Researcher: The target is an antibiotic biosynthesis monooxygenase from Bacillales, possibly a single domain of it, and the binder is a nanobody.

Target sequence: MIIIHAKMTIDSTKEAKFLEEMTSLLELSRAEEGNISYDLTKQTDRENEFIMLEIWKDVNAVTAHNTSAHFTAFAEKAKDYLTAPIQINLFEANKLK

Starting binder: QVQLQESGGGLVQPGGSLRLSCAASGDILLIQKVGWYRQSPGKQRELVATIRSSGKTTHVYSVKGRFTISRENAKNAWYLQMNSLKPEDTGVYYCHAELTWTLESWGQGTQVTVSS

Computed backbone of the complex, before any changes:
């Protein structure tokens, strides 16, 4: 099981447009065969910071997501919203509960 | 965050061979494509060969049949086998990784010199 935390720092003047574009990404990513969860969260104490919390079945599921049309299209547009390089952390894990 | 380290460069006579290595560390699952680029003095950096995570390779016309890009998944390493080297192949060779989110990483480069 693969866990991904993708931290995004967004131009505050473009947040509404960013969230609008995110709707399609969330829906299509959750529909992928290997997706366990795909959730966008916002930091409560740091403005303009979002974290995508992702759980994937295995490495093949992560590869399929990263090459998907919905992800690659969003990632290209995201360059216009990000004010810092995206920070990505990957974990291999077993769910205990 | 992916770090790339090249090795295997050096001085070689025309017709000789070299094998360049690129070792990756960090978040290697983010890597979708690795390429070798080269830069001769006074010229722009140019593509030499690529290999995708699928294993599909490409080689530019000037090196086709002489150079072969490959990977070793167990070592997180990529190679450029360079045979039948010519003086025109002289330059600094860079490893490049294309990552998710349109991110990229470059190595520091390794010098290849082909001269008699």

How does this design sit on the target?

Modeller: The predictions give it no settled position. Nothing discussed here has been made or tested, so structures and effects on binding are all computed. Numbering runs sequentially along each chain, with no antibody scheme. Each step makes one substitution in the parent, the best design so far.

Researcher: What does W to L at position 101 do?

Modeller: It is expected to hurt. This CDR3 substitution trades a broad aromatic ring system for a smaller hydrophobic side chain. Neither design docks reliably, so contacts can't explain the difference.

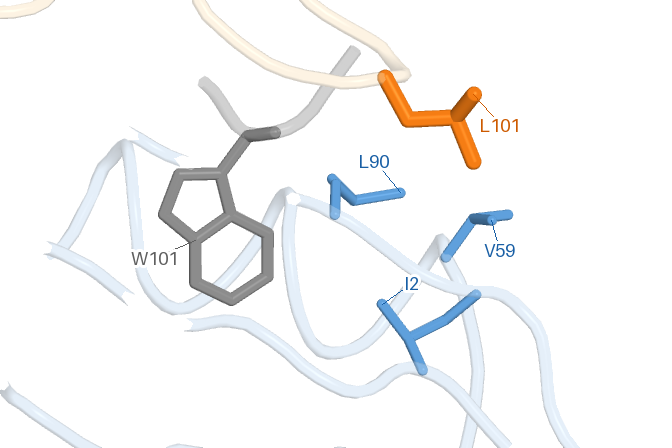
W to L at position 101, with the old binder overlaid on the new pose near target I2, V59 and L90; the old side chain is gray, the new one orange and target residues blue. In every panel, a dashed line is a polar contact in that particular model; some don't hold up in repeat predictions, and the text doesn't count them.

Researcher: And W to I at position 101?

Modeller: That is expected to hurt too, and the pose stays uncertain. With both aliphatic replacements falling short, hydrophobicity alone seems not to be enough here. W101 stays.

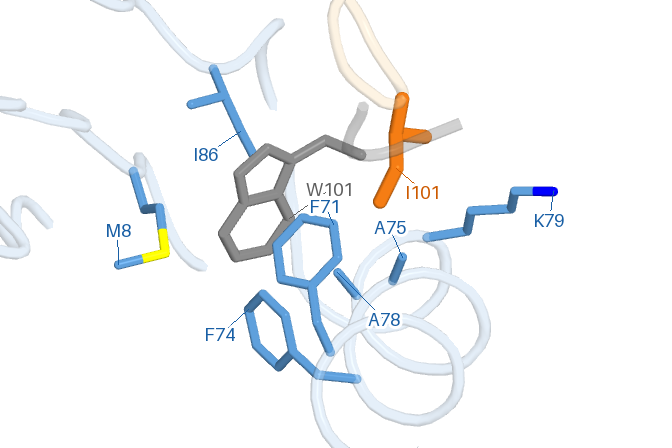
W to I at position 101, with target F71, F74, A75 and I86.

Researcher: What about L to R at position 30, in CDR1?

Modeller: The substitution is expected to hurt. A long, charged side chain would be costly to bury, but without a dependable pose for either design, that is only a guess.

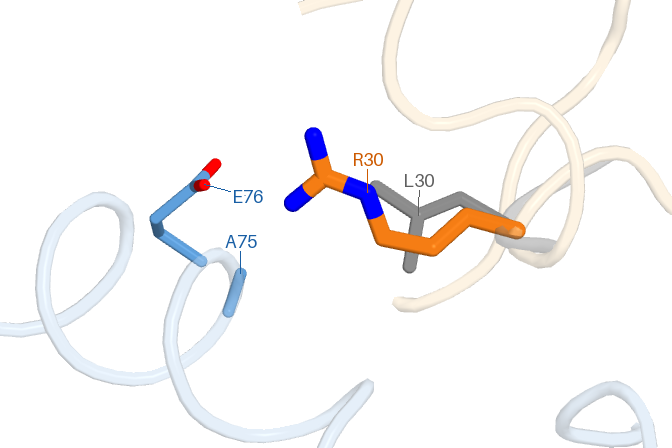
L to R at position 30, with the old binder overlaid on the new pose near target A75 and E76.

Researcher: How does T to I at position 100 fare?

Modeller: Little change is expected. This CDR3 residue keeps its branched shape and loses its hydroxyl, and the binder still finds no definite site. The parent keeps T100.

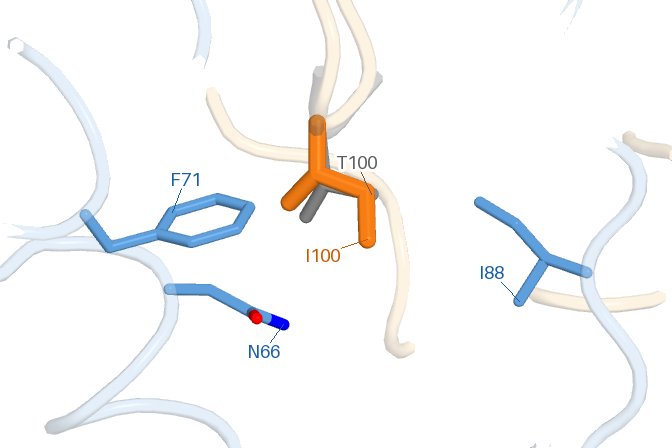
T to I at position 100, with target N66, F71 and I88.

Researcher: And T to K at position 100?

Modeller: Lysine is expected to hurt. The position may tolerate a compact, neutral residue better than a long, charged one, though the placement is too uncertain to show why.

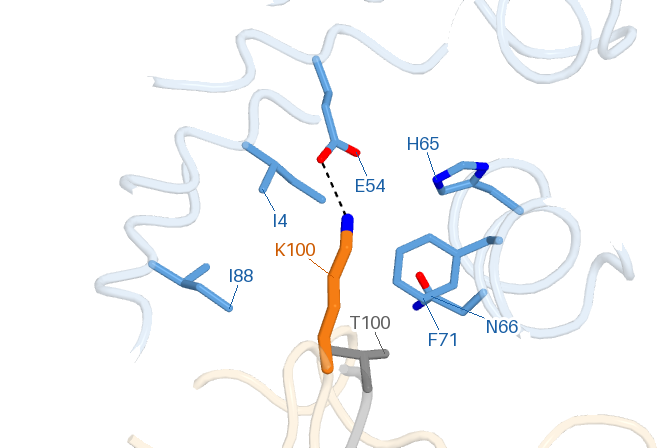
T to K at position 100, with target H65, N66, F71 and I88.

Researcher: What happens with S to V at position 53?

Modeller: This step is expected to help, and it gives a new parent. A credible pose now appears, with V53 in CDR2 resting against T63 on a target helix. Valine's methyl groups probably offer threonine's methyl a better nonpolar partner than serine does.

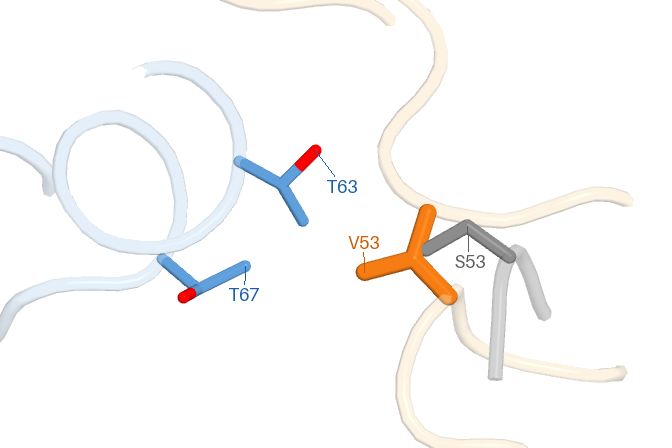
S to V at position 53, with target T63 and T67.

Researcher: What does L to V at position 30 do?

Modeller: It is expected to hurt. In the parent, L30 lies against I88 and L90 on a target strand, and with valine the pose becomes unreliable. The shorter side chain may not reach that hydrophobic patch well.

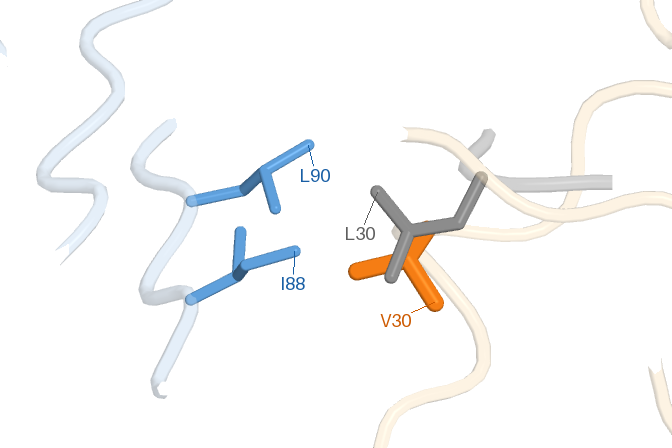
L to V at position 30, with target I88 and L90.

Researcher: And L to F at position 30?

Modeller: Phenylalanine is also expected to hurt, and again the docking turns uncertain. Taken with arginine and valine, this suggests that the patch at target I88 and L90 needs a nonpolar side chain of leucine's size and shape. L30 stays.

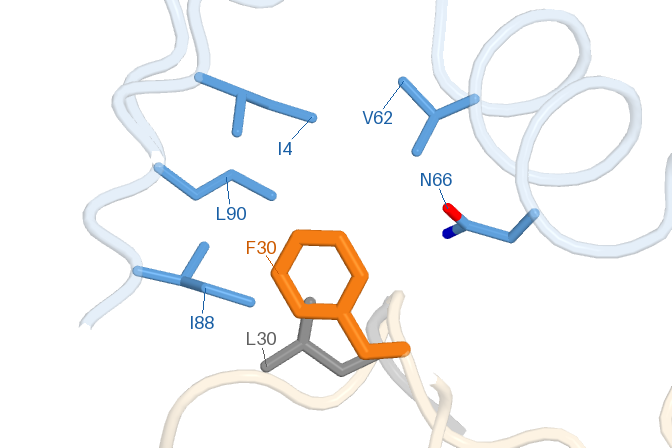
L to F at position 30, with target V62, N66, I88 and L90.

Researcher: How about T to D at position 102, in CDR3?

Modeller: No real change is expected. T102 touches target E76 and K79, while aspartate leaves E76 and forms a salt bridge with K79. Elsewhere, binder L29 gains a backbone hydrogen bond to target N66, and binder Q32 gains a hydrogen bond to N66's backbone, but L29 loses target V62. The new polar interactions may only repay the lost packing and the cost of shedding water. T102 is kept.

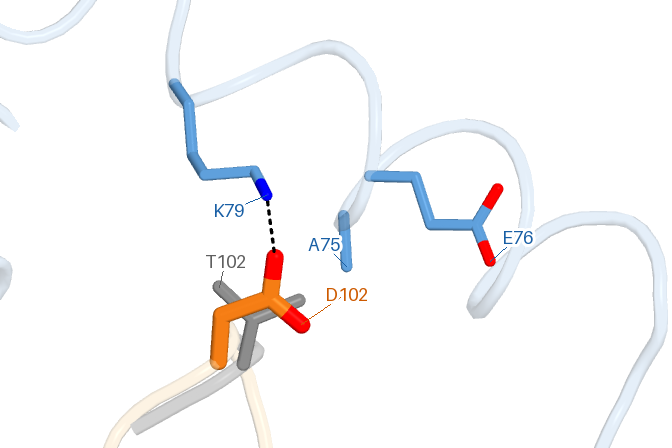
T to D at position 102, with target A75, E76 and K79.

Researcher: What follows from L to G at position 29?

Modeller: It is expected to hurt a great deal. L29, in CDR1, nestles among V59 and V62 of a target helix and L90 of the strand. Glycine removes that side chain and makes the loop more flexible, and the binder no longer holds a clear position. L29 looks like a hydrophobic anchor, and it stays.

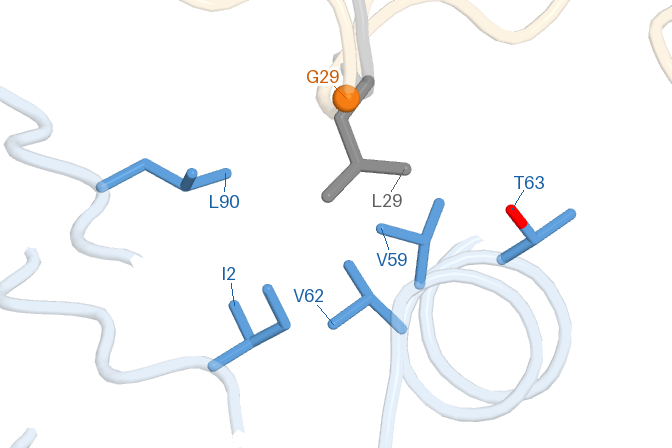
L to G at position 29, with target V59, V62 and L90.

Researcher: And S to Y at position 54?

Modeller: Tyrosine is expected to help, so it joins V53 in the parent. S54 makes no consistent contact, whereas Y54 lies against target T63 and T67. Those residues are about one helical turn apart, and the ring probably extends CDR2's coverage along a face that serine is too short to reach.

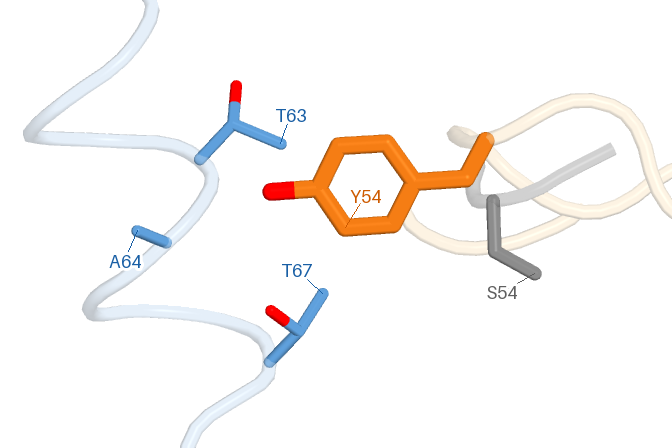
S to Y at position 54, with target T63, A64 and T67.

Researcher: What does D to Y at position 27 do?

Modeller: This CDR1 substitution is expected to help greatly, and it is carried forward. D27 touches only target L90, while Y27 covers N89 as well. The binder's framework residue Q1 gains a hydrogen bond to the backbone of target I88, although binder Q32 loses its packing against target N66. Tyrosine plausibly suits this mixed surface, with a ring for the leucine and a polar tip compatible with the asparagine.

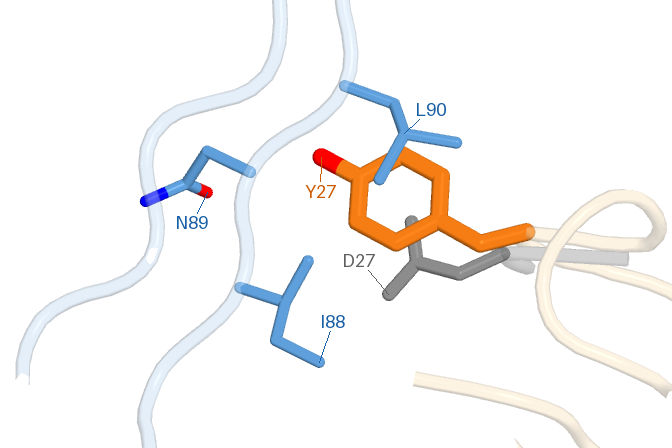
D to Y at position 27, with target I88, N89 and L90.

Researcher: What about I to V at position 28?

Modeller: It is expected to make little difference. Neither residue keeps contact with the target, so trimming this CDR1 side chain presumably leaves the interface alone. The parent retains I28.

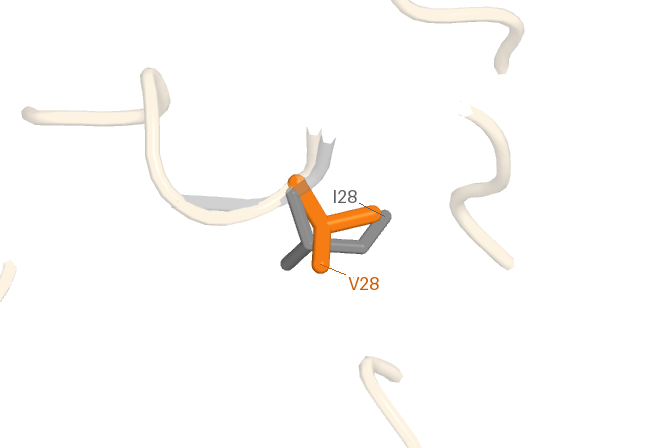
I to V at position 28, with no target residue close enough to be drawn.

Researcher: How does Q to T at position 32 fare?

Modeller: It is expected to help, and T32 enters the parent. Both residues only graze target N66 and T67, so their own contacts don't explain the gain. The change shows up at binder T100, which leaves target F71 and forms a hydrogen bond with N66. A shorter side chain in CDR1 may leave room for that arrangement.

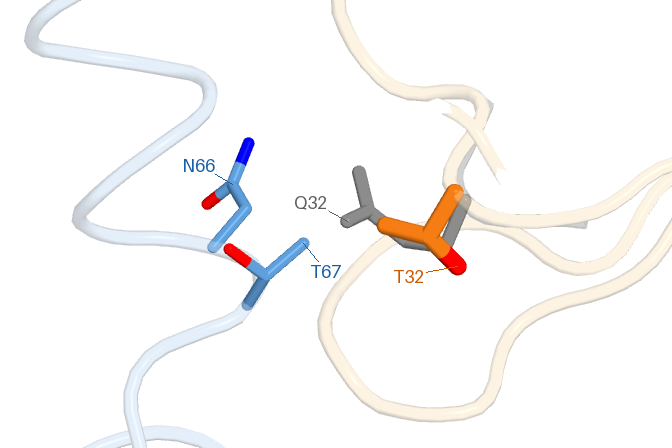
Q to T at position 32, with target N66 and T67.

Researcher: What happens with W to Y at position 101?

Modeller: That step is expected to hurt. W101 occupies a hydrophobic pocket lined by target M8, F71, F74, A75, A78 and I86. Tyrosine picks up I88 but loses M8 and A78. Its smaller ring probably fills the pocket less completely, and its hydroxyl may be poorly suited to the nonpolar lining.

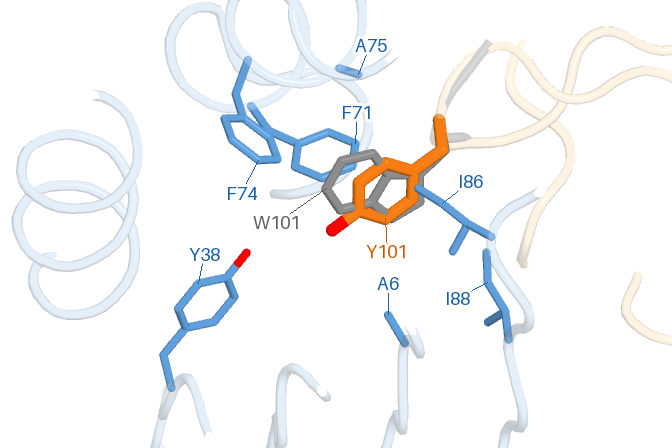
W to Y at position 101, with target F71, F74, A75, I86 and I88.

Researcher: And W to F at position 101?

Modeller: Phenylalanine is expected to hurt badly. It touches the same target residues as tryptophan, so the contacts don't account for the size of the loss. Every replacement tried here is smaller than tryptophan, which suggests that filling the pocket matters more than simply reaching its walls. W101 remains.

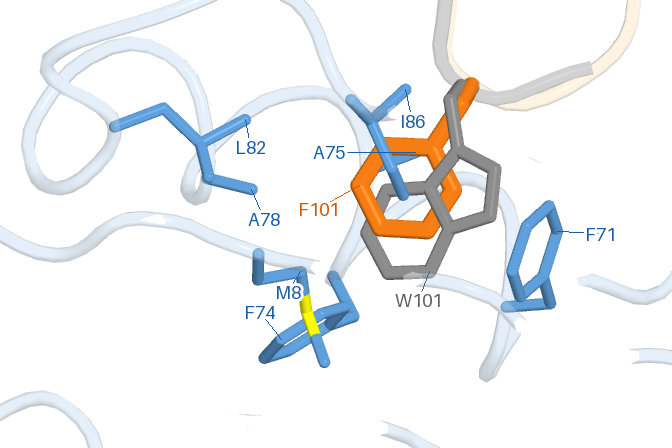
W to F at position 101, with target M8, F71, F74, A78 and I86.

Researcher: What about L to T at position 103?

Modeller: The substitution is expected to hurt. L103, in CDR3, brushes target I86 and I88, and threonine loses that light contact. Binder T100 also gives up its hydrogen bond to target N66 and returns to F71. Leucine may therefore matter partly by holding the loop in shape, and it is kept.

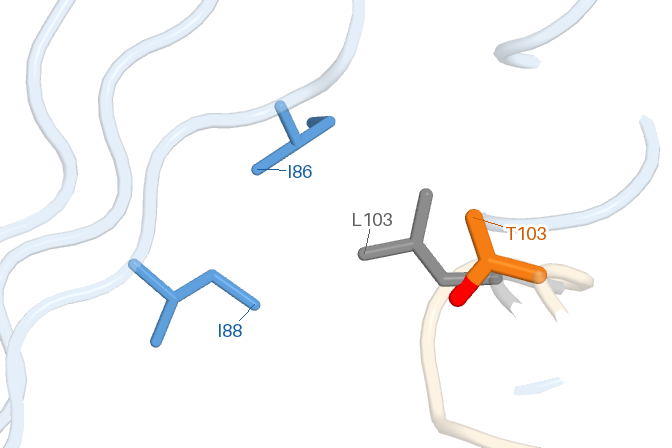
L to T at position 103, with target I86 and I88.

Researcher: What does Y to F at position 27 do?

Modeller: It is expected to hurt severely. F27 still meets target L90 but loses N89. Only the hydroxyl has gone, so that group appears important, perhaps for its reach or polarity. No steady hydrogen bond from it is predicted, so its exact role is unclear.

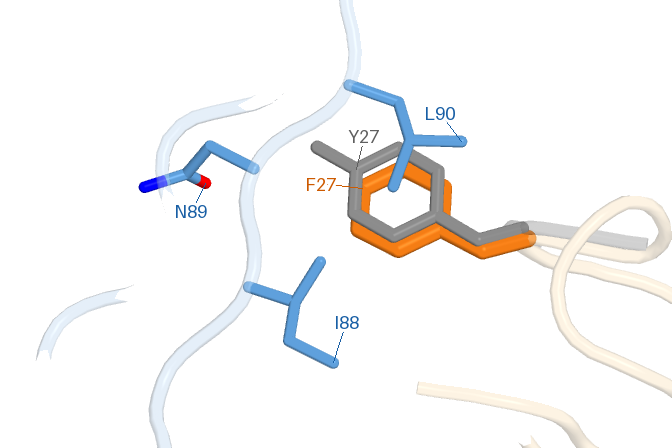
Y to F at position 27, with target I88, N89 and L90.

Researcher: And Y to D at position 27?

Modeller: Restoring aspartate is expected to hurt greatly as well. Contact shrinks to target L90, and binder Q1 loses its hydrogen bond to the backbone of target I88. Neither a plain ring nor a short acid seems able to replace tyrosine, the only residue tried here that also engages N89.

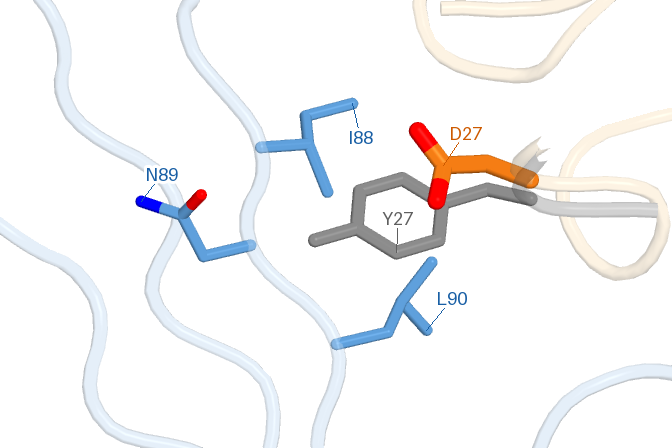
Y to D at position 27, with target I88, N89 and L90.

Researcher: Which design comes out best overall?

Modeller: The one carrying Y27, T32, V53 and Y54. It is predicted to bind far better than the starting design, with a well-defined interface.

Final binder: QVQLQESGGGLVQPGGSLRLSCAASGYILLITKVGWYRQSPGKQRELVATIRVYGKTTHVYSVKGRFTISRENAKNAWYLQMNSLKPEDTGVYYCHAELTWTLESWGQGTQVTVSS

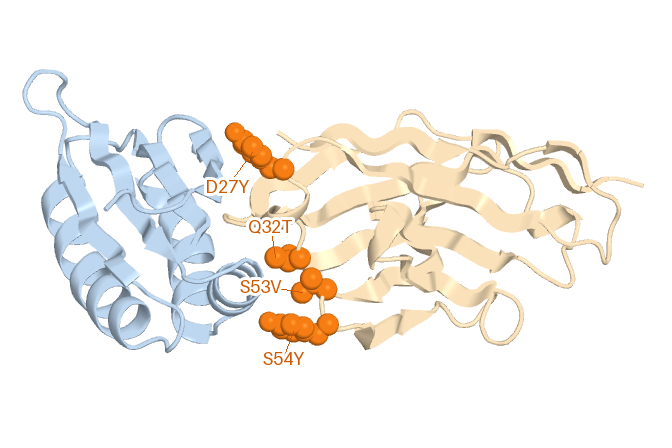
The whole final complex, with the target pale blue, the binder pale orange and side chains that differ from the start as orange spheres.

Researcher: So what does this target want from a binder?

Modeller: The predictions favor closely fitted hydrophobic side chains, supported by polar contacts. In CDR3, they favor tryptophan at 101 for the pocket around target M8, F71, F74 and I86. Beside it, binder T100 hydrogen bonds to target N66, an arrangement apparently aided by threonine at 32 and leucine at 103. Binder T102 rests on target A75 and K79, where adding a salt bridge brings no predicted gain.

In CDR1, they favor leucine at 29 against target V59, V62 and L90, leucine at 30 against I88 and L90, and tyrosine at 27 across N89 and L90. Nearby, binder Q1 hydrogen bonds to the target strand's backbone. In CDR2, they favor valine at 53 and tyrosine at 54 along the helix bearing target T63 and T67, with Y54 also hydrogen bonding to the backbone of target A64.

They argue against shrinking binder positions 29, 101 or 103, changing the size of the leucine at 30, placing a long positive side chain at 30 or 100, and giving up either the ring or the hydroxyl at 27.